Q: What is the target, and where does the binder sit on it?

The target sequence: MVTIKDPIIEIEAGTALDSTAKEVYRNLQVLYNTVAGEQALDRDFGIDASILDHPQENAKVLLVAEYVRKTERYEPRASVARVEWTAGQSQDGTMTPKVVIELV

The starting nanobody: EVQLVESGGGVVQPGGSLRLSCAASGFTFSRRAMYWYRQAAGIERELIAAILSDGNSEYVDSVKGRFTISRDNSENTMYLQMNSLRAEDTGLYYCARFNENYDGSSLSKLMIWGQGTLVTVSS

Modelled complex:
Amino acid sequence: MVTIKDPIIEIEAGTALDSTAKEVYRNLQVLYNTVAGEQALDRDFGIDASILDHPQENAKVLLVAEYVRKTERYEPRASVARVEWTAGQSQDGTMTPKVVIELV
Amino acid sequence: EVQLVESGGGVVQPGGSLRLSCAASGFTFSRRAMYWYRQAAGIERELIAAILSDGNSEYVDSVKGRFTISRDNSENTMYLQMNSLRAEDTGLYYCARFNENYDGSSLSKLMIWGQGTLVTVSS
């Protein structure tokens, strides 16, 4: 079984780290680390945990789509430029997504 | 108005190749992630590949290594190069993007879809 870790958020290189960038980063940290369905006032807020029930390779494409969709809905000042995958601990089957963000 | 128009489907033998195209209009194509879905008879549409604005792509296991998603932002077009086709690849292929006007009402409105292009792999 492959474990997918919480994502690392990276602001695209060359982006000014002003107050807007910091606000977007913090908002995305909350969004990406919340399980969808846990927020009583907005059950779509967060990441759909059922994606992790899929085989690893299918989970990757579904997670990319989920990060993109939730960013577009909840933080429109950001666009997901790419998702990079880093193998976690050696041979433990852990994968860490790095979500690279471009500010609009 | 957002429009997505697929083309390039056809009948091929197992082991053959096809290249699908998705012509996009009505939005800033270069800034949007795009997706290919497919639908076999009796099955709901399934996501098979995604391509992000910078060209980064991901695939489901069943097509990885055989299919290549790509985009040409100057032509507002996404492609799916399908190699080593198998009978189980038969189905309708849809290009799609996320519907930013989705309000949580119906999952059928989650995506904006093209009309689909039929791929038949038969011996």

A: The target is an IraD/Gp25-like domain-containing protein. Its site combines a helical face, from E57 to R73, with a neighbouring strand, from S79 to W85. All structures and outcomes here are unverified predictions from a model, not measurements. Numbering is sequential along each chain, with no antibody scheme.

At the start, binder L52 lies between helix and strand, while binder A33, Y35, L47 and F98 rest against the helix. Binder R32 and D54 form salt bridges with target E72 and R82, respectively.

Q: The first round pairs E100->Y with G104->S, both in CDR3. Does that cost any binding?

A: Yes, predicted binding drops, so the starting design stays. Binder E100 has no steady contact, and G104 only grazes target R73. The variant cannot be placed reliably, so contacts do not explain the loss.

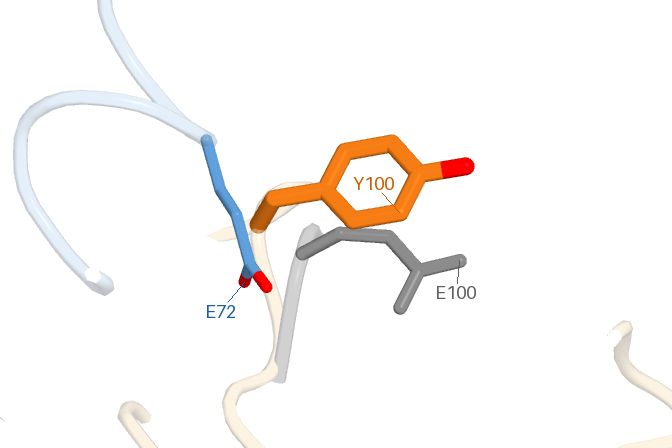
Binder edit E100->Y near target E72, with the old side chain gray, the new one orange and the target's residues blue. Each close-up shows one of several predicted models, with close polar atoms joined by dashes; the description keeps to bonds found in a majority of the models.

Q: Give me a call on L52->F in CDR2 with L110->E in CDR3: keep, cut or indifferent?

A: Cut; predicted binding is far worse. Binder L52 nestles among target V64, V68, A81 and R82, and binder L110 leans on target R69. No dependable pose emerges afterwards. A ring may crowd the space at 52, but either edit could be responsible.

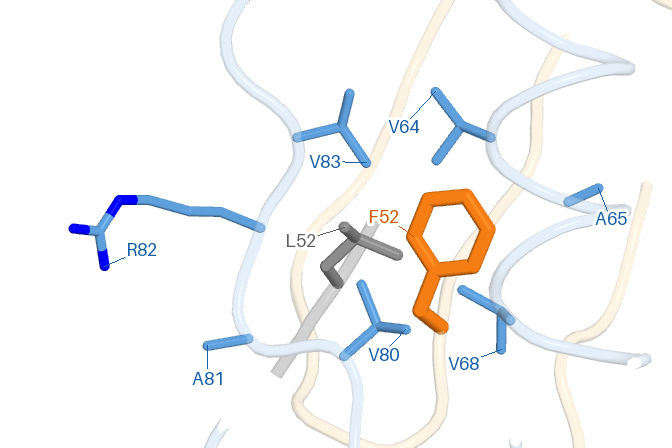
L52->F among target V64, V68, A81 and R82.

Q: Should Y102->G, in CDR3, be considered a downgrade?

A: No, it is predicted to be a lateral move, and is not carried forward. The tyrosine only brushes target R69 and R73, and glycine still brushes R73, which suggests the ring contributes little. Binder R31 gains a salt bridge to target E102, without a net benefit.

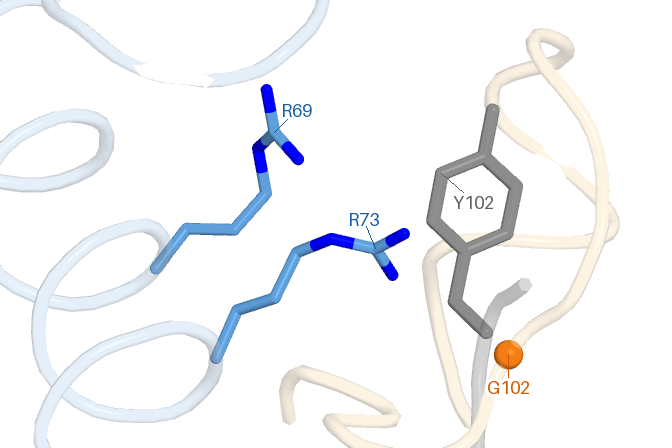
Y102->G beside target R69 and R73.

Q: I'm deciding whether to order L52->Y with the CDR3 edit F98->M. Does it bind better or worse?

A: Far worse, by prediction, with no trustworthy pose. The edits replace both the leucine between helix and strand and the ring lying against target R69. Disturbed hydrophobic packing is plausible at either place.

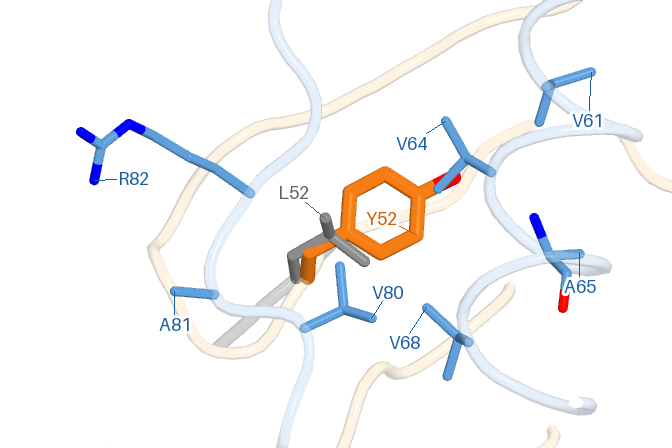
L52->Y laid onto the earlier design's pose, near target V64, V68, A81 and R82.

Q: Does Y59->K in CDR2, together with Y102->G, cost anything?

A: No, it gains predicted binding and becomes the best design so far. Binder 59 skims target E57 and V61 with either side chain, and G102 again only brushes target R73. Since the glycine alone is neutral, lysine seems to help in this combination, though the contacts do not show how.

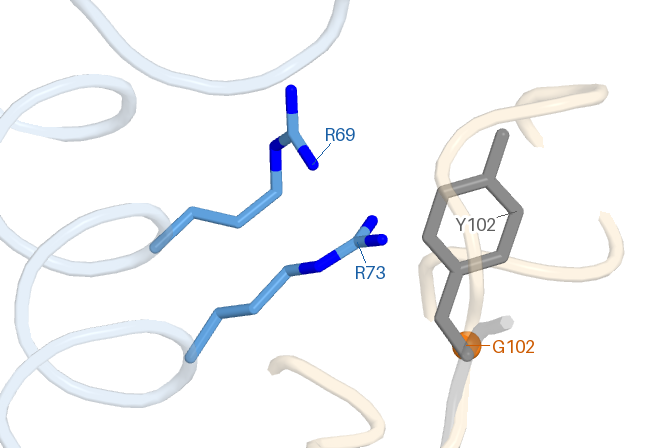
Y102->G with target R69 and R73.

Q: On that new background, do we keep or cut E58->V in CDR2?

A: Cut; modelled binding worsens. Glutamate lies along target K60, V61 and V64, whereas the shorter valine reaches only the valines. Binder N56 also loses its hydrogen bond to the backbone of target V83. Glutamate's reach, and its negative charge near a lysine, may both matter.

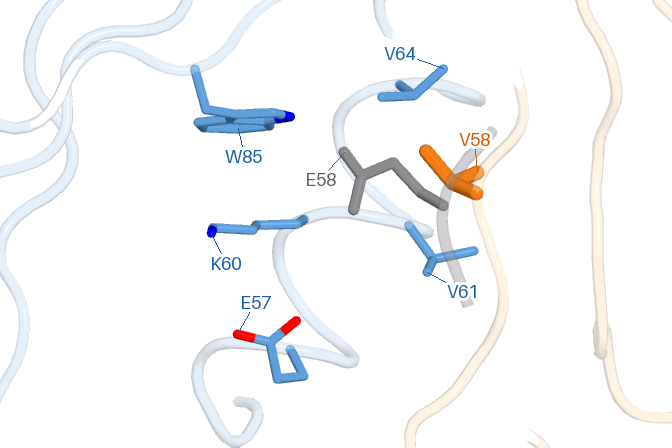
E58->V near target K60, V61, V64 and W85.

Q: Is S53->I with N56->L, both in CDR2, a downgrade?

A: No, the prediction is about level, and the pair is not adopted. Isoleucine rests against target V80 and A81, which serine hardly reaches, and binder L52 picks up target V68. Leucine at 56 still meets target R82 but cannot make asparagine's hydrogen bond to target V83. A gain and a loss may be cancelling.

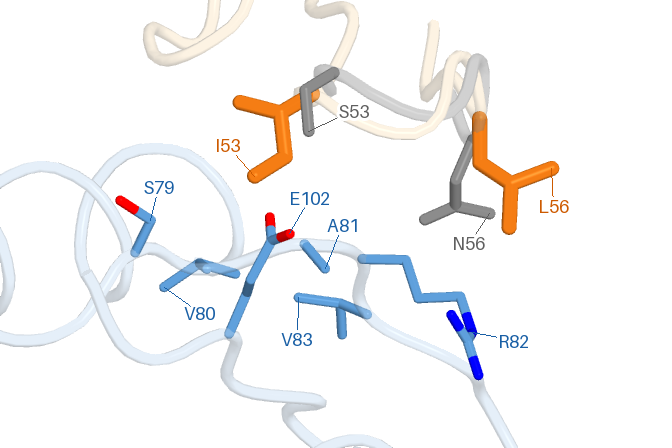
S53->I and N56->L along target V80, A81, R82 and V83.

Q: Would L52->W with N56->M bind better or worse than the best design so far?

A: Much worse, as modelled, and the binder finds no convincing placement. Tryptophan is far bulkier than the leucine beside target V64, A81 and R82, and methionine cannot donate the hydrogen bond to target V83. Both could contribute.

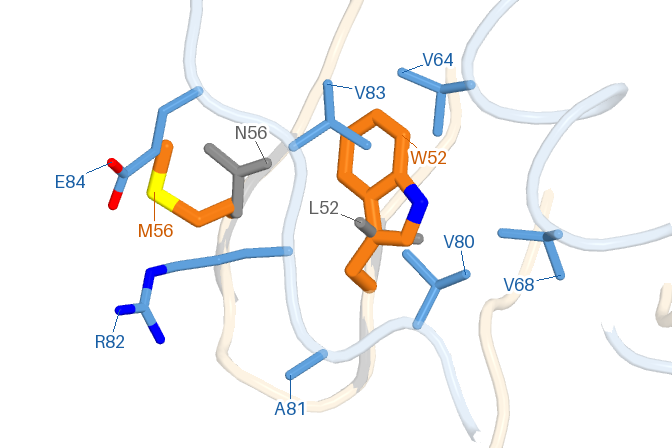
L52->W and N56->M laid onto the earlier design's pose, near target V64, A81, R82 and V83.

Q: Does F98->V alone cost us binding?

A: Yes, the predicted loss is large. Binder F98 lies against target R69, and with valine the pose becomes uncertain. A short, branched side chain probably cannot cover the helix and the arginine's long stem as the ring does.

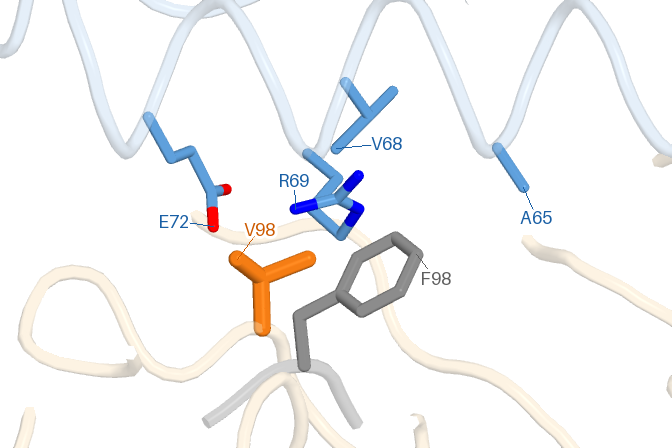
F98->V facing target A65, V68, R69 and E72.

Q: What is the call on S53->I by itself?

A: Keep; predicted binding improves, making this the best design so far. A glancing touch on target V80 and A81 becomes hydrophobic packing. Binder E100 now meets target E72, and the backbone of binder G102 hydrogen-bonds to target R73, although binder E58 loses target V64. This suggests that N56->L offsets the benefit in the earlier pair.

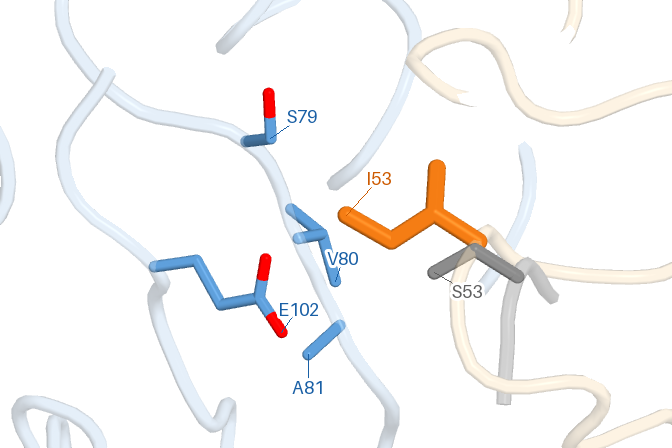
S53->I beside target S79, V80 and A81.

Q: Should we regard I53->S with E100->Y as a downgrade?

A: Yes, a large predicted one. Serine gives up the packing on target V80 and A81, and tyrosine keeps target E72 but loses R73. Binder D54 stops resting on target R82, and binder D61 comes near the like-charged target E57. Undoing the isoleucine probably explains part of the drop.

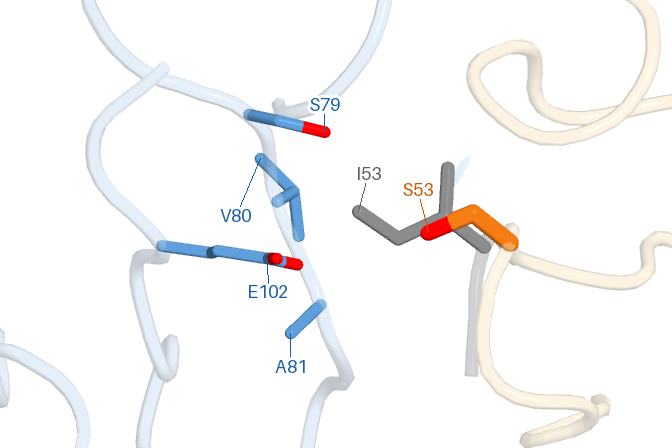
I53->S next to target S79, V80 and A81.

Q: If I order L52->I with F98->Y, should I expect better or worse binding?

A: Expect worse. Isoleucine adds target V80 and V83 to leucine's contacts, but tyrosine meets only target R69, where phenylalanine also covers A65 and V68. Binder E100 loses its packing on target E72, and binder G102 its hydrogen bond to target R73. CDR3 may sit less well, though the edits cannot be separated.

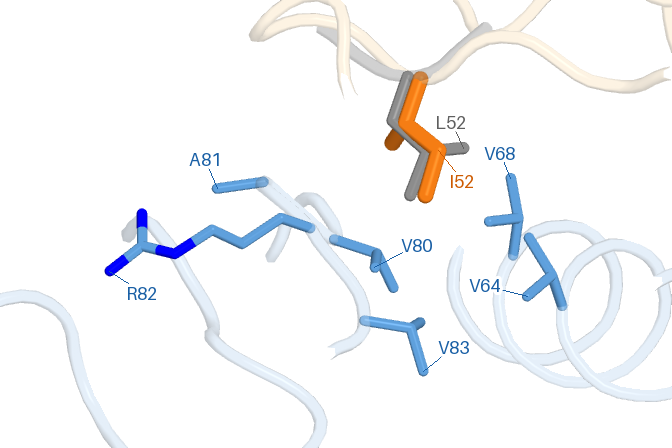
L52->I among target V64, V80, A81, R82 and V83.

Q: Is there a cost to K59->Y with G102->A?

A: No, computed binding improves, and this becomes the best design so far. The restored tyrosine only skims target E57 and V61, and alanine keeps the backbone hydrogen bond to target R73. Alanine might steady the loop, being less flexible than glycine, but the contacts hardly change and do not identify the cause.

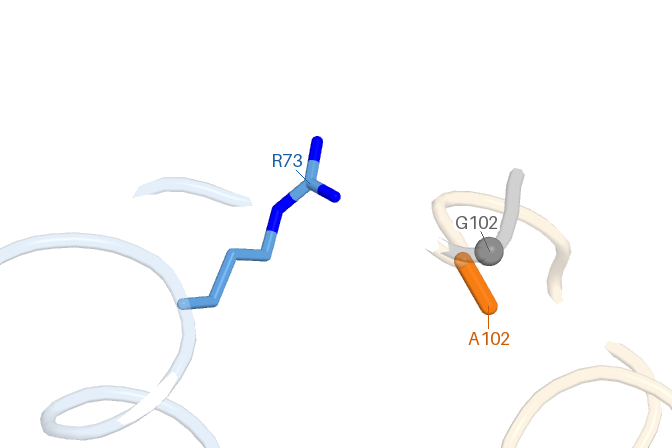
G102->A beside target R73.

Q: Keep, cut or indifferent on L52->Y with the CDR3 edit D103->R?

A: Cut; predicted binding falls sharply, leaving no reliable pose. Tyrosine may overfill leucine's place beside target V64 and V68. Binder D103 only grazes target R73, but arginine there could bring two positive charges together.

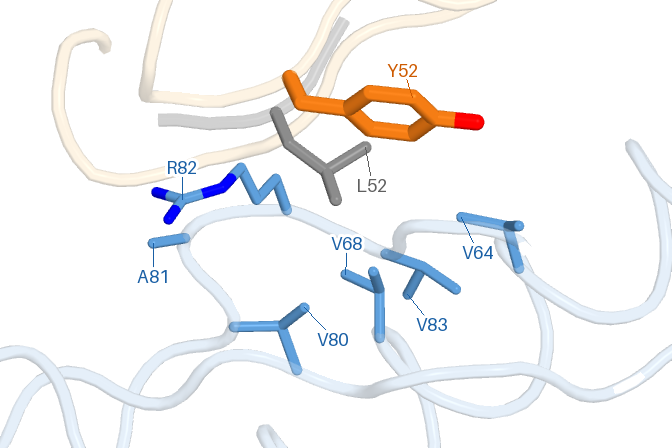
L52->Y among target V64, V68, A81 and R82.

Q: Is E100->F a step down from the best design so far?

A: Yes, a predicted downgrade. Both side chains rest on target E72, so the contacts alone do not explain it. A rigid, greasy ring may be poorly suited to this charged end of the site.

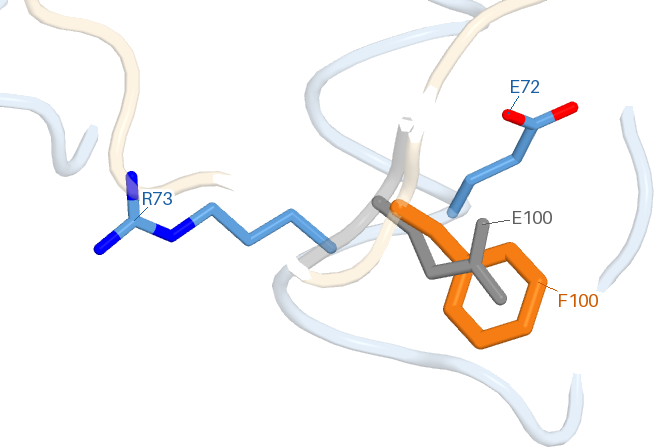
E100->F near target E72 and R73.

Q: Before ordering L110->N, I'd like to know whether it binds better or worse.

A: Neither; predicted binding is about the same, and leucine stays. Asparagine leans on target R69 just as leucine does, so this contact apparently does not require a hydrophobic side chain.

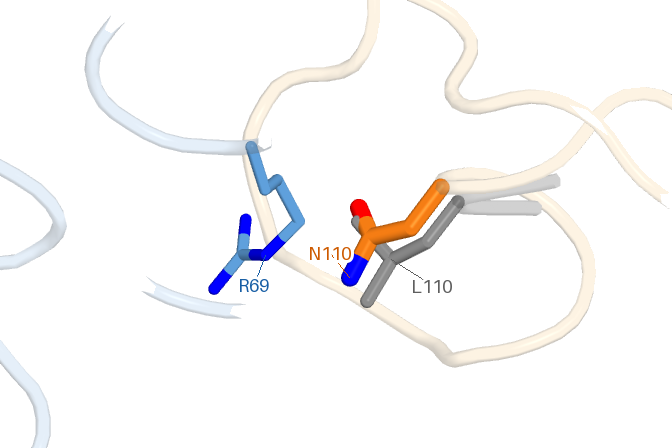
L110->N against target R69.

Q: Do we lose anything with A33->N, in CDR1?

A: Yes, a great deal of predicted binding. Alanine's methyl group sits against target V68, and the variant has no credible placement. There is probably too little room for a larger, polar group on that hydrophobic surface.

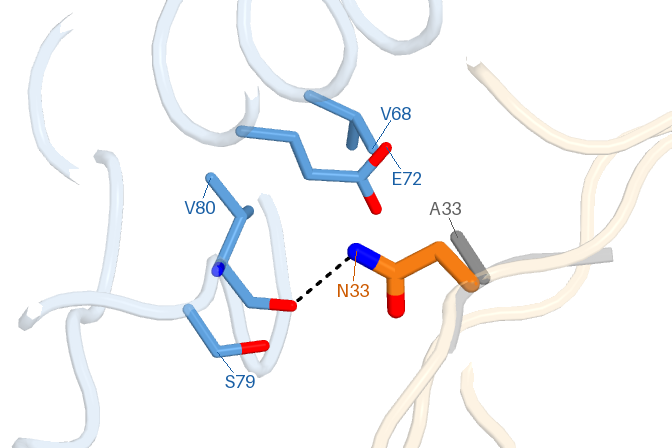
A33->N near target V68, E72, S79 and V80.

Q: What is the call on a round combining Y35->F in CDR1 with L52->R?

A: Cut; modelled binding is far worse, with the pose unresolved. Binder Y35 rests on target A65, and phenylalanine removes only its hydroxyl. Arginine brings length and charge to leucine's spot by target V64 and V68, making it the likelier culprit, though neither edit is isolated.

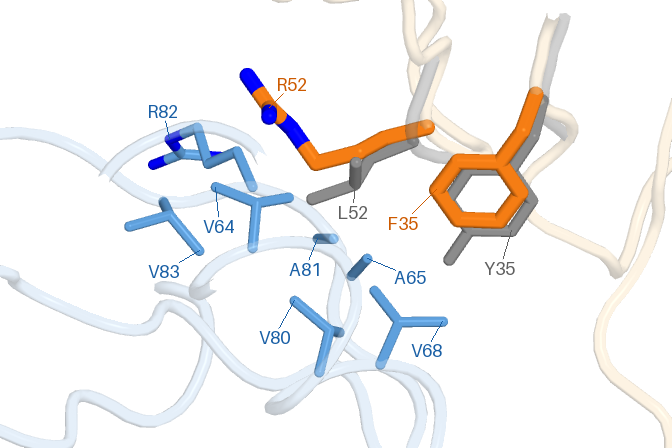
L52->R and Y35->F near target V64, A65, V68 and R82.

Q: Does E100->R count as a downgrade?

A: No, it is essentially a lateral move in the prediction, and glutamate stays. Packing on target E72 gives way to light touches on E72 and R73, with no salt bridge. Since either charge is tolerated and phenylalanine fares worse, polarity or flexibility may matter more than the sign of the charge.

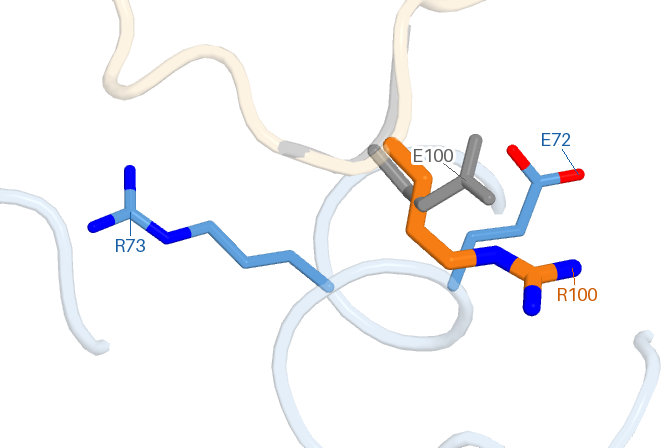
E100->R beside target E72 and R73.

Q: Which design comes out best overall?

A: The one carrying S53->I and Y102->A relative to the start, with position 59 back at tyrosine. It is predicted to bind far better than the starting nanobody, and its interface is modelled with confidence.

Its sequence: EVQLVESGGGVVQPGGSLRLSCAASGFTFSRRAMYWYRQAAGIERELIAAILIDGNSEYVDSVKGRFTISRDNSENTMYLQMNSLRAEDTGLYYCARFNENADGSSLSKLMIWGQGTLVTVSS

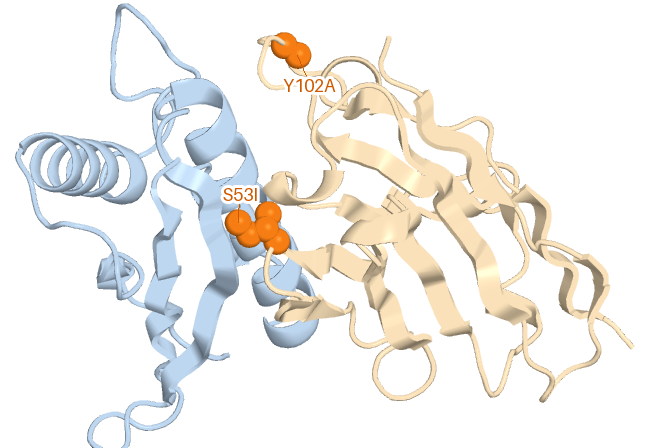
The final complex, with the target pale blue, the binder pale orange and the changed side chains, I53 and A102, as orange spheres.

Q: So what does this target want from a binder?

A: The predictions favor a closely fitted hydrophobic centre: small A33 against target V68, L52 between helix and strand, I53 on target V80 and A81, and the F98 ring across target A65, V68 and R69.

Around it, they favor keeping binder E58, which in the final model hydrogen-bonds to target W85, and probably binder N56, which bonds to the backbone of target V83. The salt bridges from binder R32 and D54 are present in that model too, but no edit probes them. Binder 102 can be small, since its backbone makes the bond to target R73. Binder 110 accepts leucine or asparagine, and binder 100 accepts glutamate or arginine.

The predictions argue against asparagine at binder 33, valine at 58 or 98, and aromatic rings at 100. They also discourage aromatic side chains or arginine at binder 52: every such variant fares far worse, although each carries a second edit.